# Mutating a nanobody against a DUF5333 protein

The target is a DUF5333 domain-containing protein from Pseudorhodobacter sp.

Target sequence: MTKIWPVFLIAATLAMGPALAEGKVPLPQEAHINDQLIAAAAGDILRHTCPTLEARTFVVLTKLAQLKSYTRAQGYDEAEVKLFLKDKAQKARIKASAKAYLSAAGALPDNPDSYCAAGEAEIAKGTQVGSLLRSTK

Starting nanobody, numbered sequentially along the chain: QVQLQESGGGLVQAGGSLRLSCAASAAPFIFPVMGWYRQAPGKERAAAAAASSSGLKGAADSVKGRFTISRDNAKNTVYLQMNSLKPEDTAVYYCAALLNLDDQLDYWGQGTQVTVSS

Predicted complex (target, then binder):
């Protein structure tokens, strides 16, 4: 039996060109903005649930300022970003995603100490969530 | 070259107030983020409060509701109003400013002592 692959190389080359279509994606679907907001929401849950975790204020503010610069660079209008951030359904979705992240990291809603352990692990691993926090222990 | 000059530290009784100022001299630009770190005896330096040039503000949970940060961008100056001071607020307070939005702080003041007696 012979292998017959030369024809697929030509088709694969042509299919790889569609990439960076013009225009901005809708805010709920823009990966970078939503990933940053989910990480911030996860950090906020941790600092409010675990008394030995504190926000790194300058780091948090710096990342928010960077995110604001990013939204302008991507062409989002300031008013539409403000409406997105204030939207109750979007805030609930981001918070739910943050809870799912923390659940995967070992945080259990019926065990507040598990949030401290999750936050300490995030700090030790140097994750995006961990970079927002310091431990007072 | 750019220098951060702190003022307003000193000795105060618990429950008292102080206002810190930090002016950036010789800066041909407005810093994206300015604010205050503090270092208590035997502790690591930790952020107390910060403000962006666009009006975003943040403060450590331990000082929220007691400390208020503000900026005057035209004067390249940041202020920290410290009310209801506690002995635990005793620290050297450092002004800090970011030139760019990396996660590094580019400029530091020399620090001003705040001492809160019980």
């Amino acid at each position: 039996m012979t292998k017959i692959w030369p024809v697929f190389l030509i088709a694969a080359t042509l299919a790889m060109g569609p990439a960076l279509a013009e225009g901005k994606v809708p805010l709920p679907q823009e990966a970078h903005i939503n990933d940053q907001l989910i990480a911030a929401a996860a950090g906020d849950i941790l600092r409010h649930t675990c008394p030995t975790l504190e926000a790194r204020t300058f780091v948090v503010l710096t990342k928010l300022a960077q995110l604001k610069s990013y939204t302008r660079a991507q062409g989002y209008d300031e008013a539409e970003v403000k409406l997105f951030l204030k939207d109750k359904a979007q805030k609930a979705r981001i918070k739910a995603s943050a809870k799912a992240y923390l659940s995967a990291a070992g945080a259990l809603p019926d065990n507040p100490d598990s949030y401290c352990a999750a936050g300490e692990a995030e700090i030790a691993k140097g994750t995006q969530v961990g970079s927002l926090l310091r431990s007072t222990k | 070259q750019v220098q951060l000059q702190e003022s307003g530290g000193g000795l105060v009784q618990a429950g008292g107030s102080l206002r810190l100022s930090c002016a950036a001299s010789a800066a041909p630009f407005i810093f994206p983020v300015m604010g205050w770190y503090r270092q208590a005896p035997g502790k690591e330096r930790a952020a107390a409060a910060a403000a962006s040039s666009s009006g975003l503000k943040g403060a450590a949970d331990s000082v929220k509701g007691r400390f208020t940060i503000s900026r005057d961008n035209a004067k390249n100056t940041v202020y920290l109003q410290m009310n209801s001071l506690k002995p635990e607020d005793t620290a050297v307070y450092y002004c800090a400013a970011l030139l760019n939005l990396d996660d590094q702080l580019d400029y530091w003041g020399q620090g001003t002592q705040v001492t809160v007696s019980s």

All structures here are computed, and whether a mutation strengthens, weakens or maintains binding is likewise a prediction, not a measurement.

## Step 1: G35N

With G35N, predicted binding is reduced. Gly35, in the nanobody's CDR1, only grazes Phe58 on a target helix, and the variant cannot be placed reliably on the target. Glycine has no side chain, so asparagine may crowd the aromatic ring with a polar amide. The starting design remains the parent sequence.

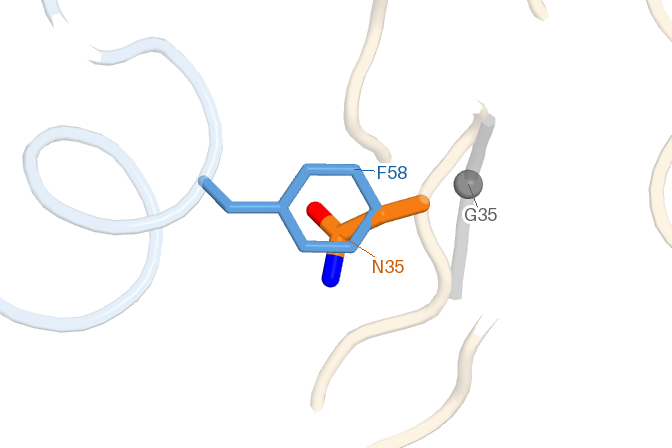
G35N near target Phe58, with the variant laid onto the parent's pose, the old side chain gray, the new one orange and target residues blue. These views use one predicted model apiece and draw its polar contacts as dashes; the text follows the consensus of the predictions, so the two can differ.

## Step 2: V33A + S52T + L56K

V33A + S52T + L56K scores below the parent sequence. In the parent, Val33 of CDR1 rests against target Phe58, while in CDR2 Ser52 brushes target Leu61 and Leu56 meets target Leu61 and Leu64. The variant has no dependable pose. Shrinking one hydrophobic side chain and putting a charge in place of another could both be costly, but the mutations cannot be judged separately.

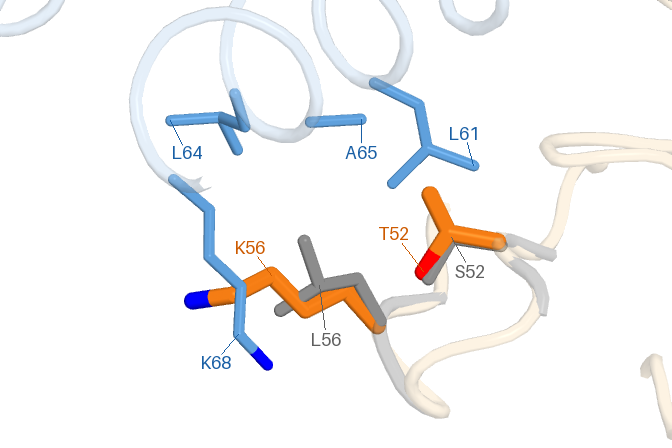
L56K and S52T, laid onto the parent's pose, with target Leu61, Leu64, Ala65 and Lys68.

## Step 3: G35D

Predicted affinity falls sharply with G35D. Again, the glycine's faint contact with target Phe58 gives way to an uncertain pose. Aspartate is about the size of asparagine, so its greater penalty may reflect the cost of burying a charge beside a nonpolar ring.

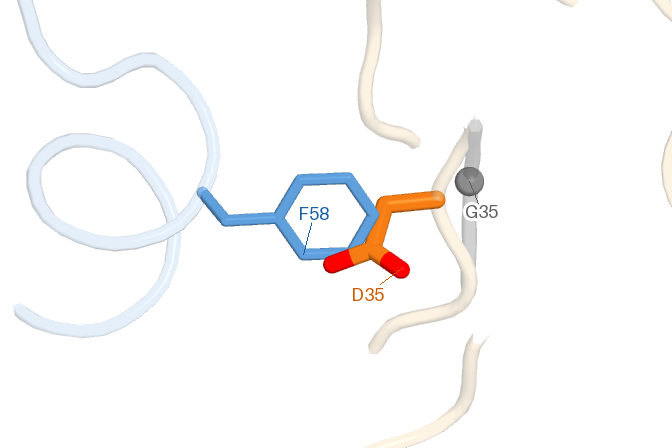
G35D, laid onto the parent's pose, with target Phe58.

## Step 4: A96M

A96M gives weaker predicted binding. Ala96 in CDR3 is another nanobody residue touching target Phe58, and with methionine the placement becomes unreliable. Both side chains are nonpolar, which suggests that the difficulty is size: a methyl group may fit where a longer chain does not.

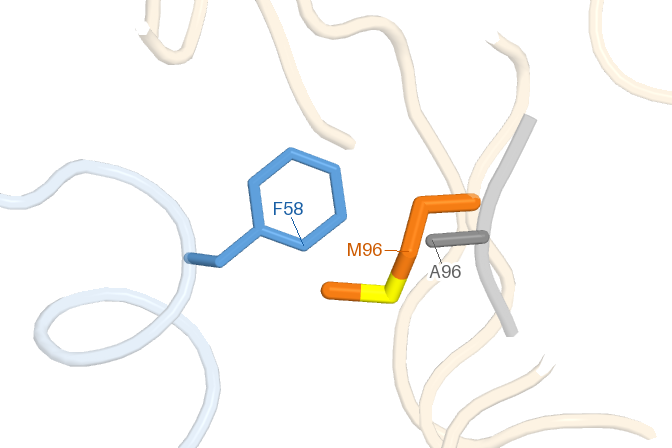
A96M beside target Phe58.

## Step 5: L98Y

Predicted affinity is lower with L98Y. Leu98 in CDR3 lies against target Thr62, and the tyrosine variant yields no trustworthy arrangement. A broad, rigid ring may be a poor replacement for compact, branched leucine. The parent sequence is still the starting design.

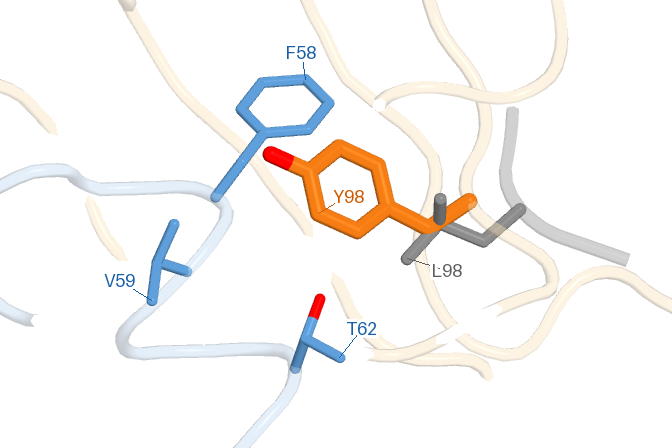
L98Y with target Phe58, Val59 and Thr62.

## Step 6: D106H

With D106H, predicted binding is greatly improved. Asp106 in CDR3 has no lasting contact with the target, whereas His106 settles against target Phe58. An imidazole ring, often neutral, probably suits an aromatic neighbor better than a carboxylate does.

Contacts also appear elsewhere: nanobody Ala50 reaches target Leu61, nanobody Leu56 reaches target Ala65, and nanobody Leu98 reaches target Phe58. The interface as a whole seems to fit more closely. This variant becomes the parent sequence.

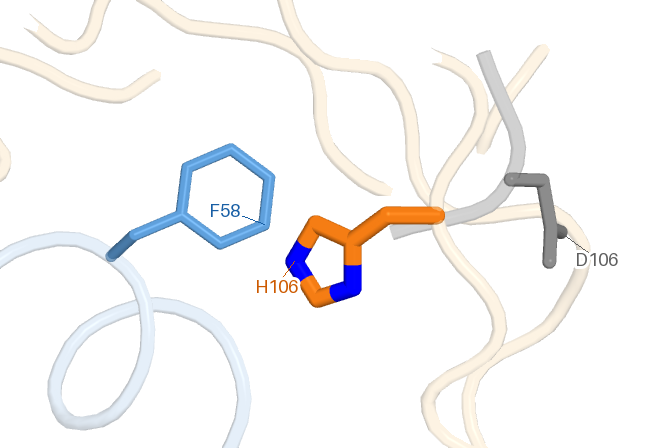
D106H beside target Phe58.

## Step 7: L98D

L98D scores far below the new parent sequence. Nanobody Leu98 now spans target Phe58 and Thr62, but aspartate offers only a hydrogen bond to Thr62. That bond apparently cannot repay the loss of hydrophobic contact and the cost of stripping water from a charged group.

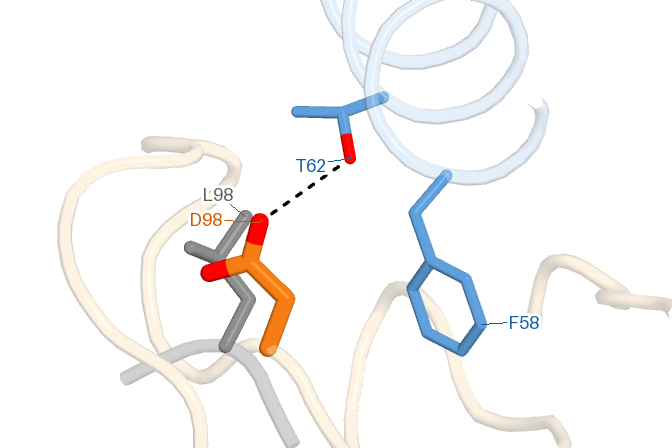
L98D with target Phe58 and Thr62.

## Step 8: L56I

Predicted binding is much weaker with L56I. Nanobody Leu56 touches target Leu61, Leu64 and Ala65, while isoleucine keeps the two leucines and misses Ala65. Framework Ala47 also loses target Phe58. Isoleucine is similarly hydrophobic but branches nearer the backbone, so shape is the likely issue, although these modest contact changes do not fully explain so large a drop.

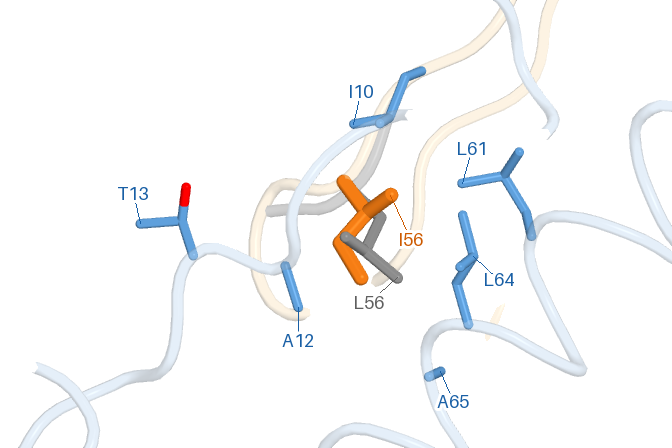
L56I, with the old binder laid onto the new pose, near target residues including Leu61, Leu64 and Ala65.

## Step 9: L56K

L56K on its own lowers predicted affinity. Lysine gives up the leucine's hold on target Leu64 and Ala65 and only skims target Leu61. The pose moves, and nanobody Ala47, Ala50 and Leu101 part from target Thr57, Leu61 and Ala65, respectively. A flexible, charged chain seems ill matched to this nonpolar patch. Yet it costs less than isoleucine, so hydrophobicity alone does not account for the preference at this position.

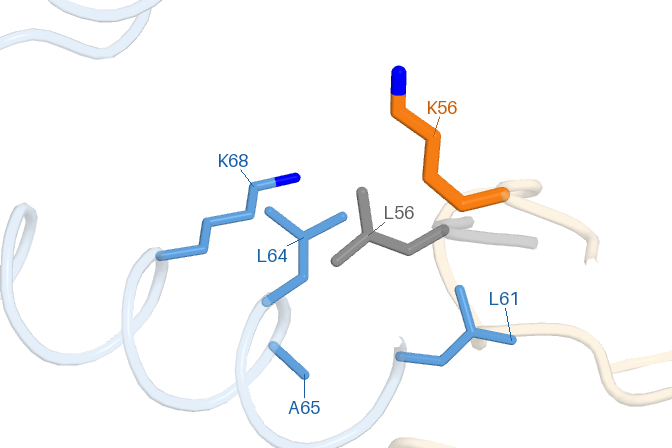
L56K with target Leu61, Leu64, Ala65 and Lys68.

## Step 10: L98M

Predicted affinity drops steeply with L98M. Where nanobody Leu98 sits firmly against target Phe58 and Thr62, methionine makes only glancing contact with either, and nanobody Ala50 loses target Leu61. Methionine is nonpolar too, so the site appears to need the branched shape of leucine as well as its chemistry.

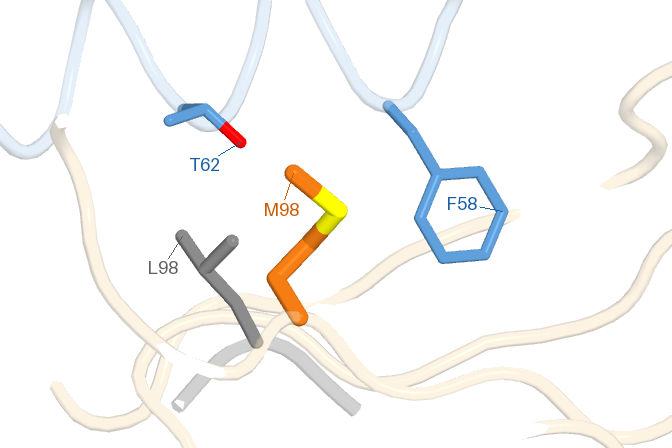
L98M with target Phe58 and Thr62.

## Step 11: K57T + L98D + D102N

For K57T + L98D + D102N, predicted binding is strongly reduced. Thr57 in CDR2 brushes target Leu61 just as lysine does, and Asn102 in CDR3 gains a faint touch of target Thr62. Asp98 again trades hydrophobic contact for a hydrogen bond to Thr62.

Nanobody Leu101 gains target Thr62 but loses target Ala65, and nanobody Leu56 loses target Leu61. Since L98D alone causes a large drop in this parent sequence, it could account for the result, and the other two mutations fail to rescue it.

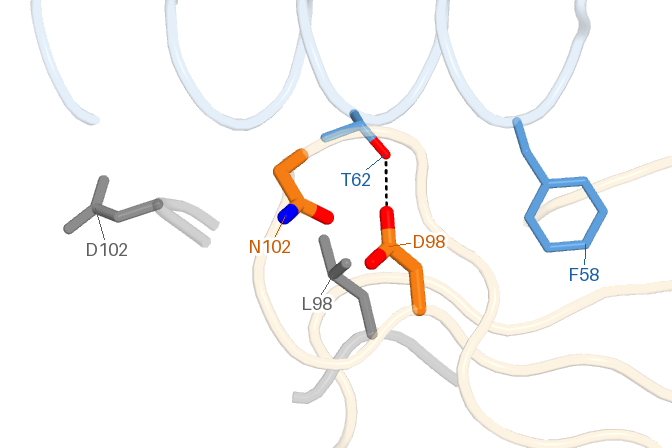
L98D and D102N with target Phe58 and Thr62.

## Step 12: P32A + G58L + L105Y

Predicted affinity rises with P32A + G58L + L105Y. In CDR2, Gly58 only grazes target Thr57 and Leu61, whereas Leu58 lies against both and also reaches target Val60. Positions 32 in CDR1 and 105 in CDR3 have no persistent target contact in either parent or variant. Meanwhile, nanobody Leu56, Ala96 and Leu98 lose target Leu61, Phe58 and Thr62, respectively.

Covering more nonpolar surface with Leu58 is a plausible explanation, but no variant isolates it, and the other mutations could act through loop shape. All three pass into the parent sequence.

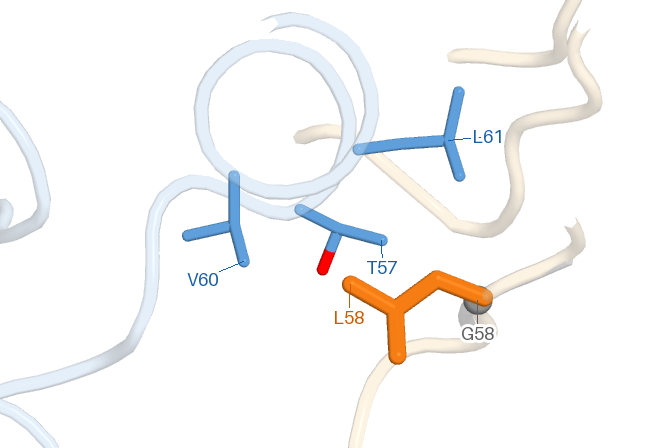
G58L with target Thr57, Val60 and Leu61.

## Step 13: V33I

V33I leaves predicted binding essentially unchanged. Nanobody Val33 now touches target Phe58, Leu61 and Thr62, and isoleucine keeps the first two. Nanobody Asp102 gains a hydrogen bond to target Gln66, while a backbone hydrogen bond between nanobody Ser54 and target Lys68 disappears. The extra carbon seems tolerated without clear benefit, and the parent sequence keeps valine.

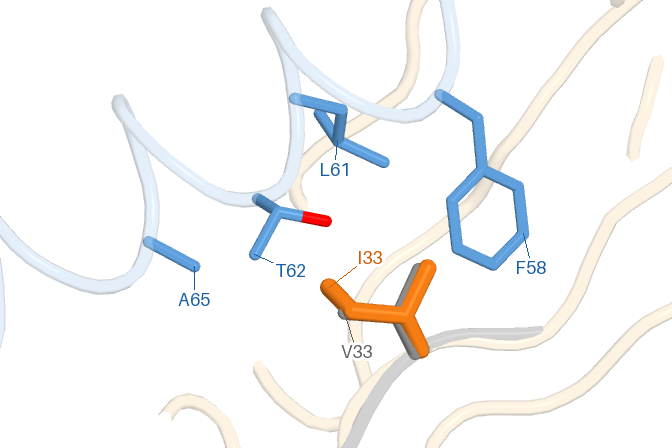
V33I with target Phe58, Leu61, Thr62 and Ala65.

## Step 14: L98D

In this parent sequence, L98D again makes predicted affinity much lower. Nanobody Leu98 rests against target Phe58, but aspartate leaves the ring and only brushes target Thr62, this time without a hydrogen bond. The leucine appears to matter even when Phe58 is its only firm partner.

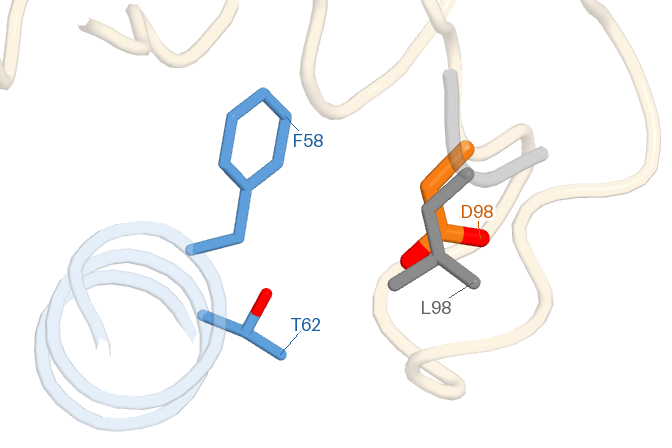
L98D with target Phe58 and Thr62.

## Step 15: P28G

Predicted binding is stronger with P28G. Neither proline nor glycine at this CDR1 position holds a target contact, and the backbone hydrogen bond between nanobody Ser54 and target Lys68 is lost, so the contacts do not explain the gain. Proline restricts the backbone, and glycine may let the loop relax into a more suitable shape. The parent sequence takes up P28G.

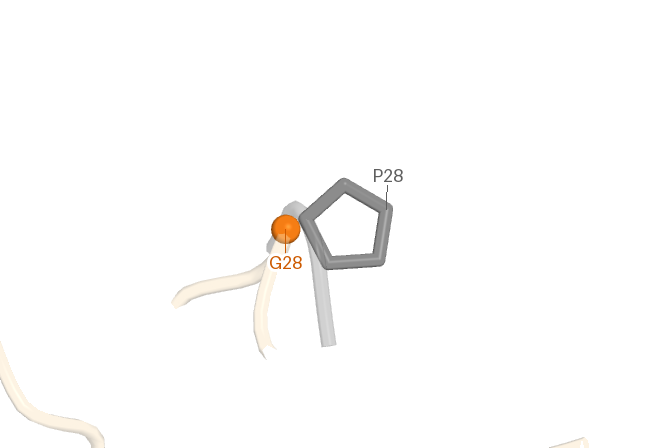
P28G, with no target residue close enough to be drawn.

## Step 16: L98H

L98H scores below the parent sequence. Histidine keeps the leucine's contact with target Phe58, and nanobody Ala96 regains that ring, but framework Ala46 loses target Arg134. A flat, polar ring may fill this site less well than leucine, even though histidine is favored at position 106 beside the same target residue. Leu98 stays.

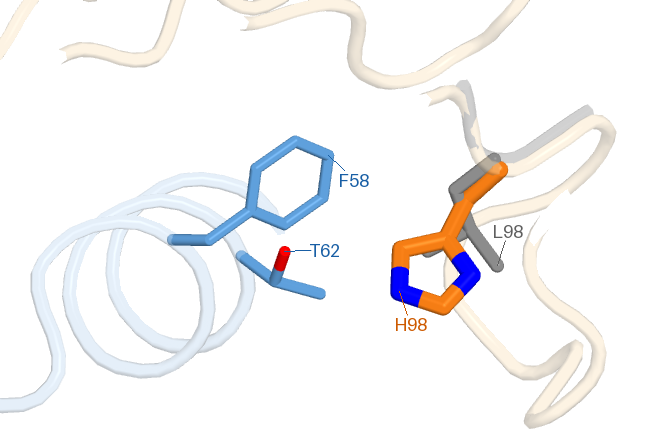
L98H with target Phe58 and Thr62.

## The resulting design

The best design carries P28G + P32A + G58L + L105Y + D106H. It scores far above the starting nanobody, and its interface is predicted with confidence.

Final sequence: QVQLQESGGGLVQAGGSLRLSCAASAAGFIFAVMGWYRQAPGKERAAAAAASSSGLKLAADSVKGRFTISRDNAKNTVYLQMNSLKPEDTAVYYCAALLNLDDQYHYWGQGTQVTVSS

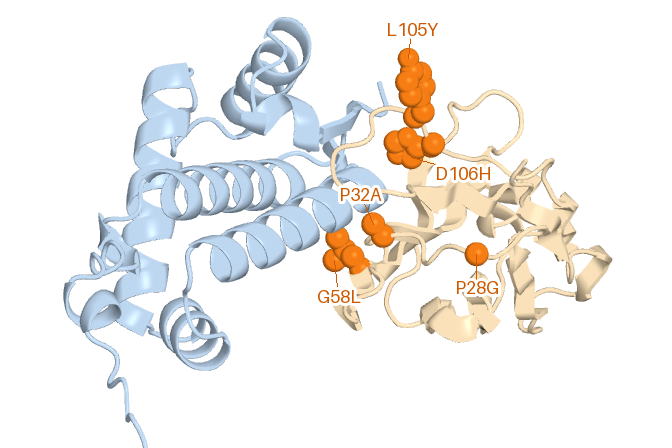
The whole final complex, with the target pale blue, the nanobody pale orange and the side chains that differ from the start as orange spheres.

## What this target asks of a binder

The predictions favor a close, largely nonpolar enclosure of target Phe58, formed by nanobody Val33, Tyr37, Ala47, Ala50, Leu98 and His106. Histidine is much preferred to aspartate at 106, and either valine or isoleucine serves at 33. Leucine at 98 outperforms tyrosine, aspartate, methionine and histidine. Positions 35 and 96, tested only in the starting design, appear to need small residues.

Along the same helical surface, the favored design sets leucines against the target: Leu58 on target Thr57, Val60 and Leu61, Leu56 on target Leu64 and Ala65, and Leu101 on target Ala65 and Gln66, with a backbone hydrogen bond to Gln66. Of these, only Leu56 is tested by single mutations. Framework Asp61 and Glu44 add modelled salt bridges to target Arg47 and Arg134, respectively, though their worth is untested. Away from the contacts, glycine is favored over proline at nanobody position 28.

The predictions argue against added bulk at binder positions 35 and 96, against negative charge beside target Phe58 and against lysine at binder position 56. They also discourage treating hydrophobic residues as interchangeable, since isoleucine at 56 and methionine at 98 each sharply reduce predicted affinity.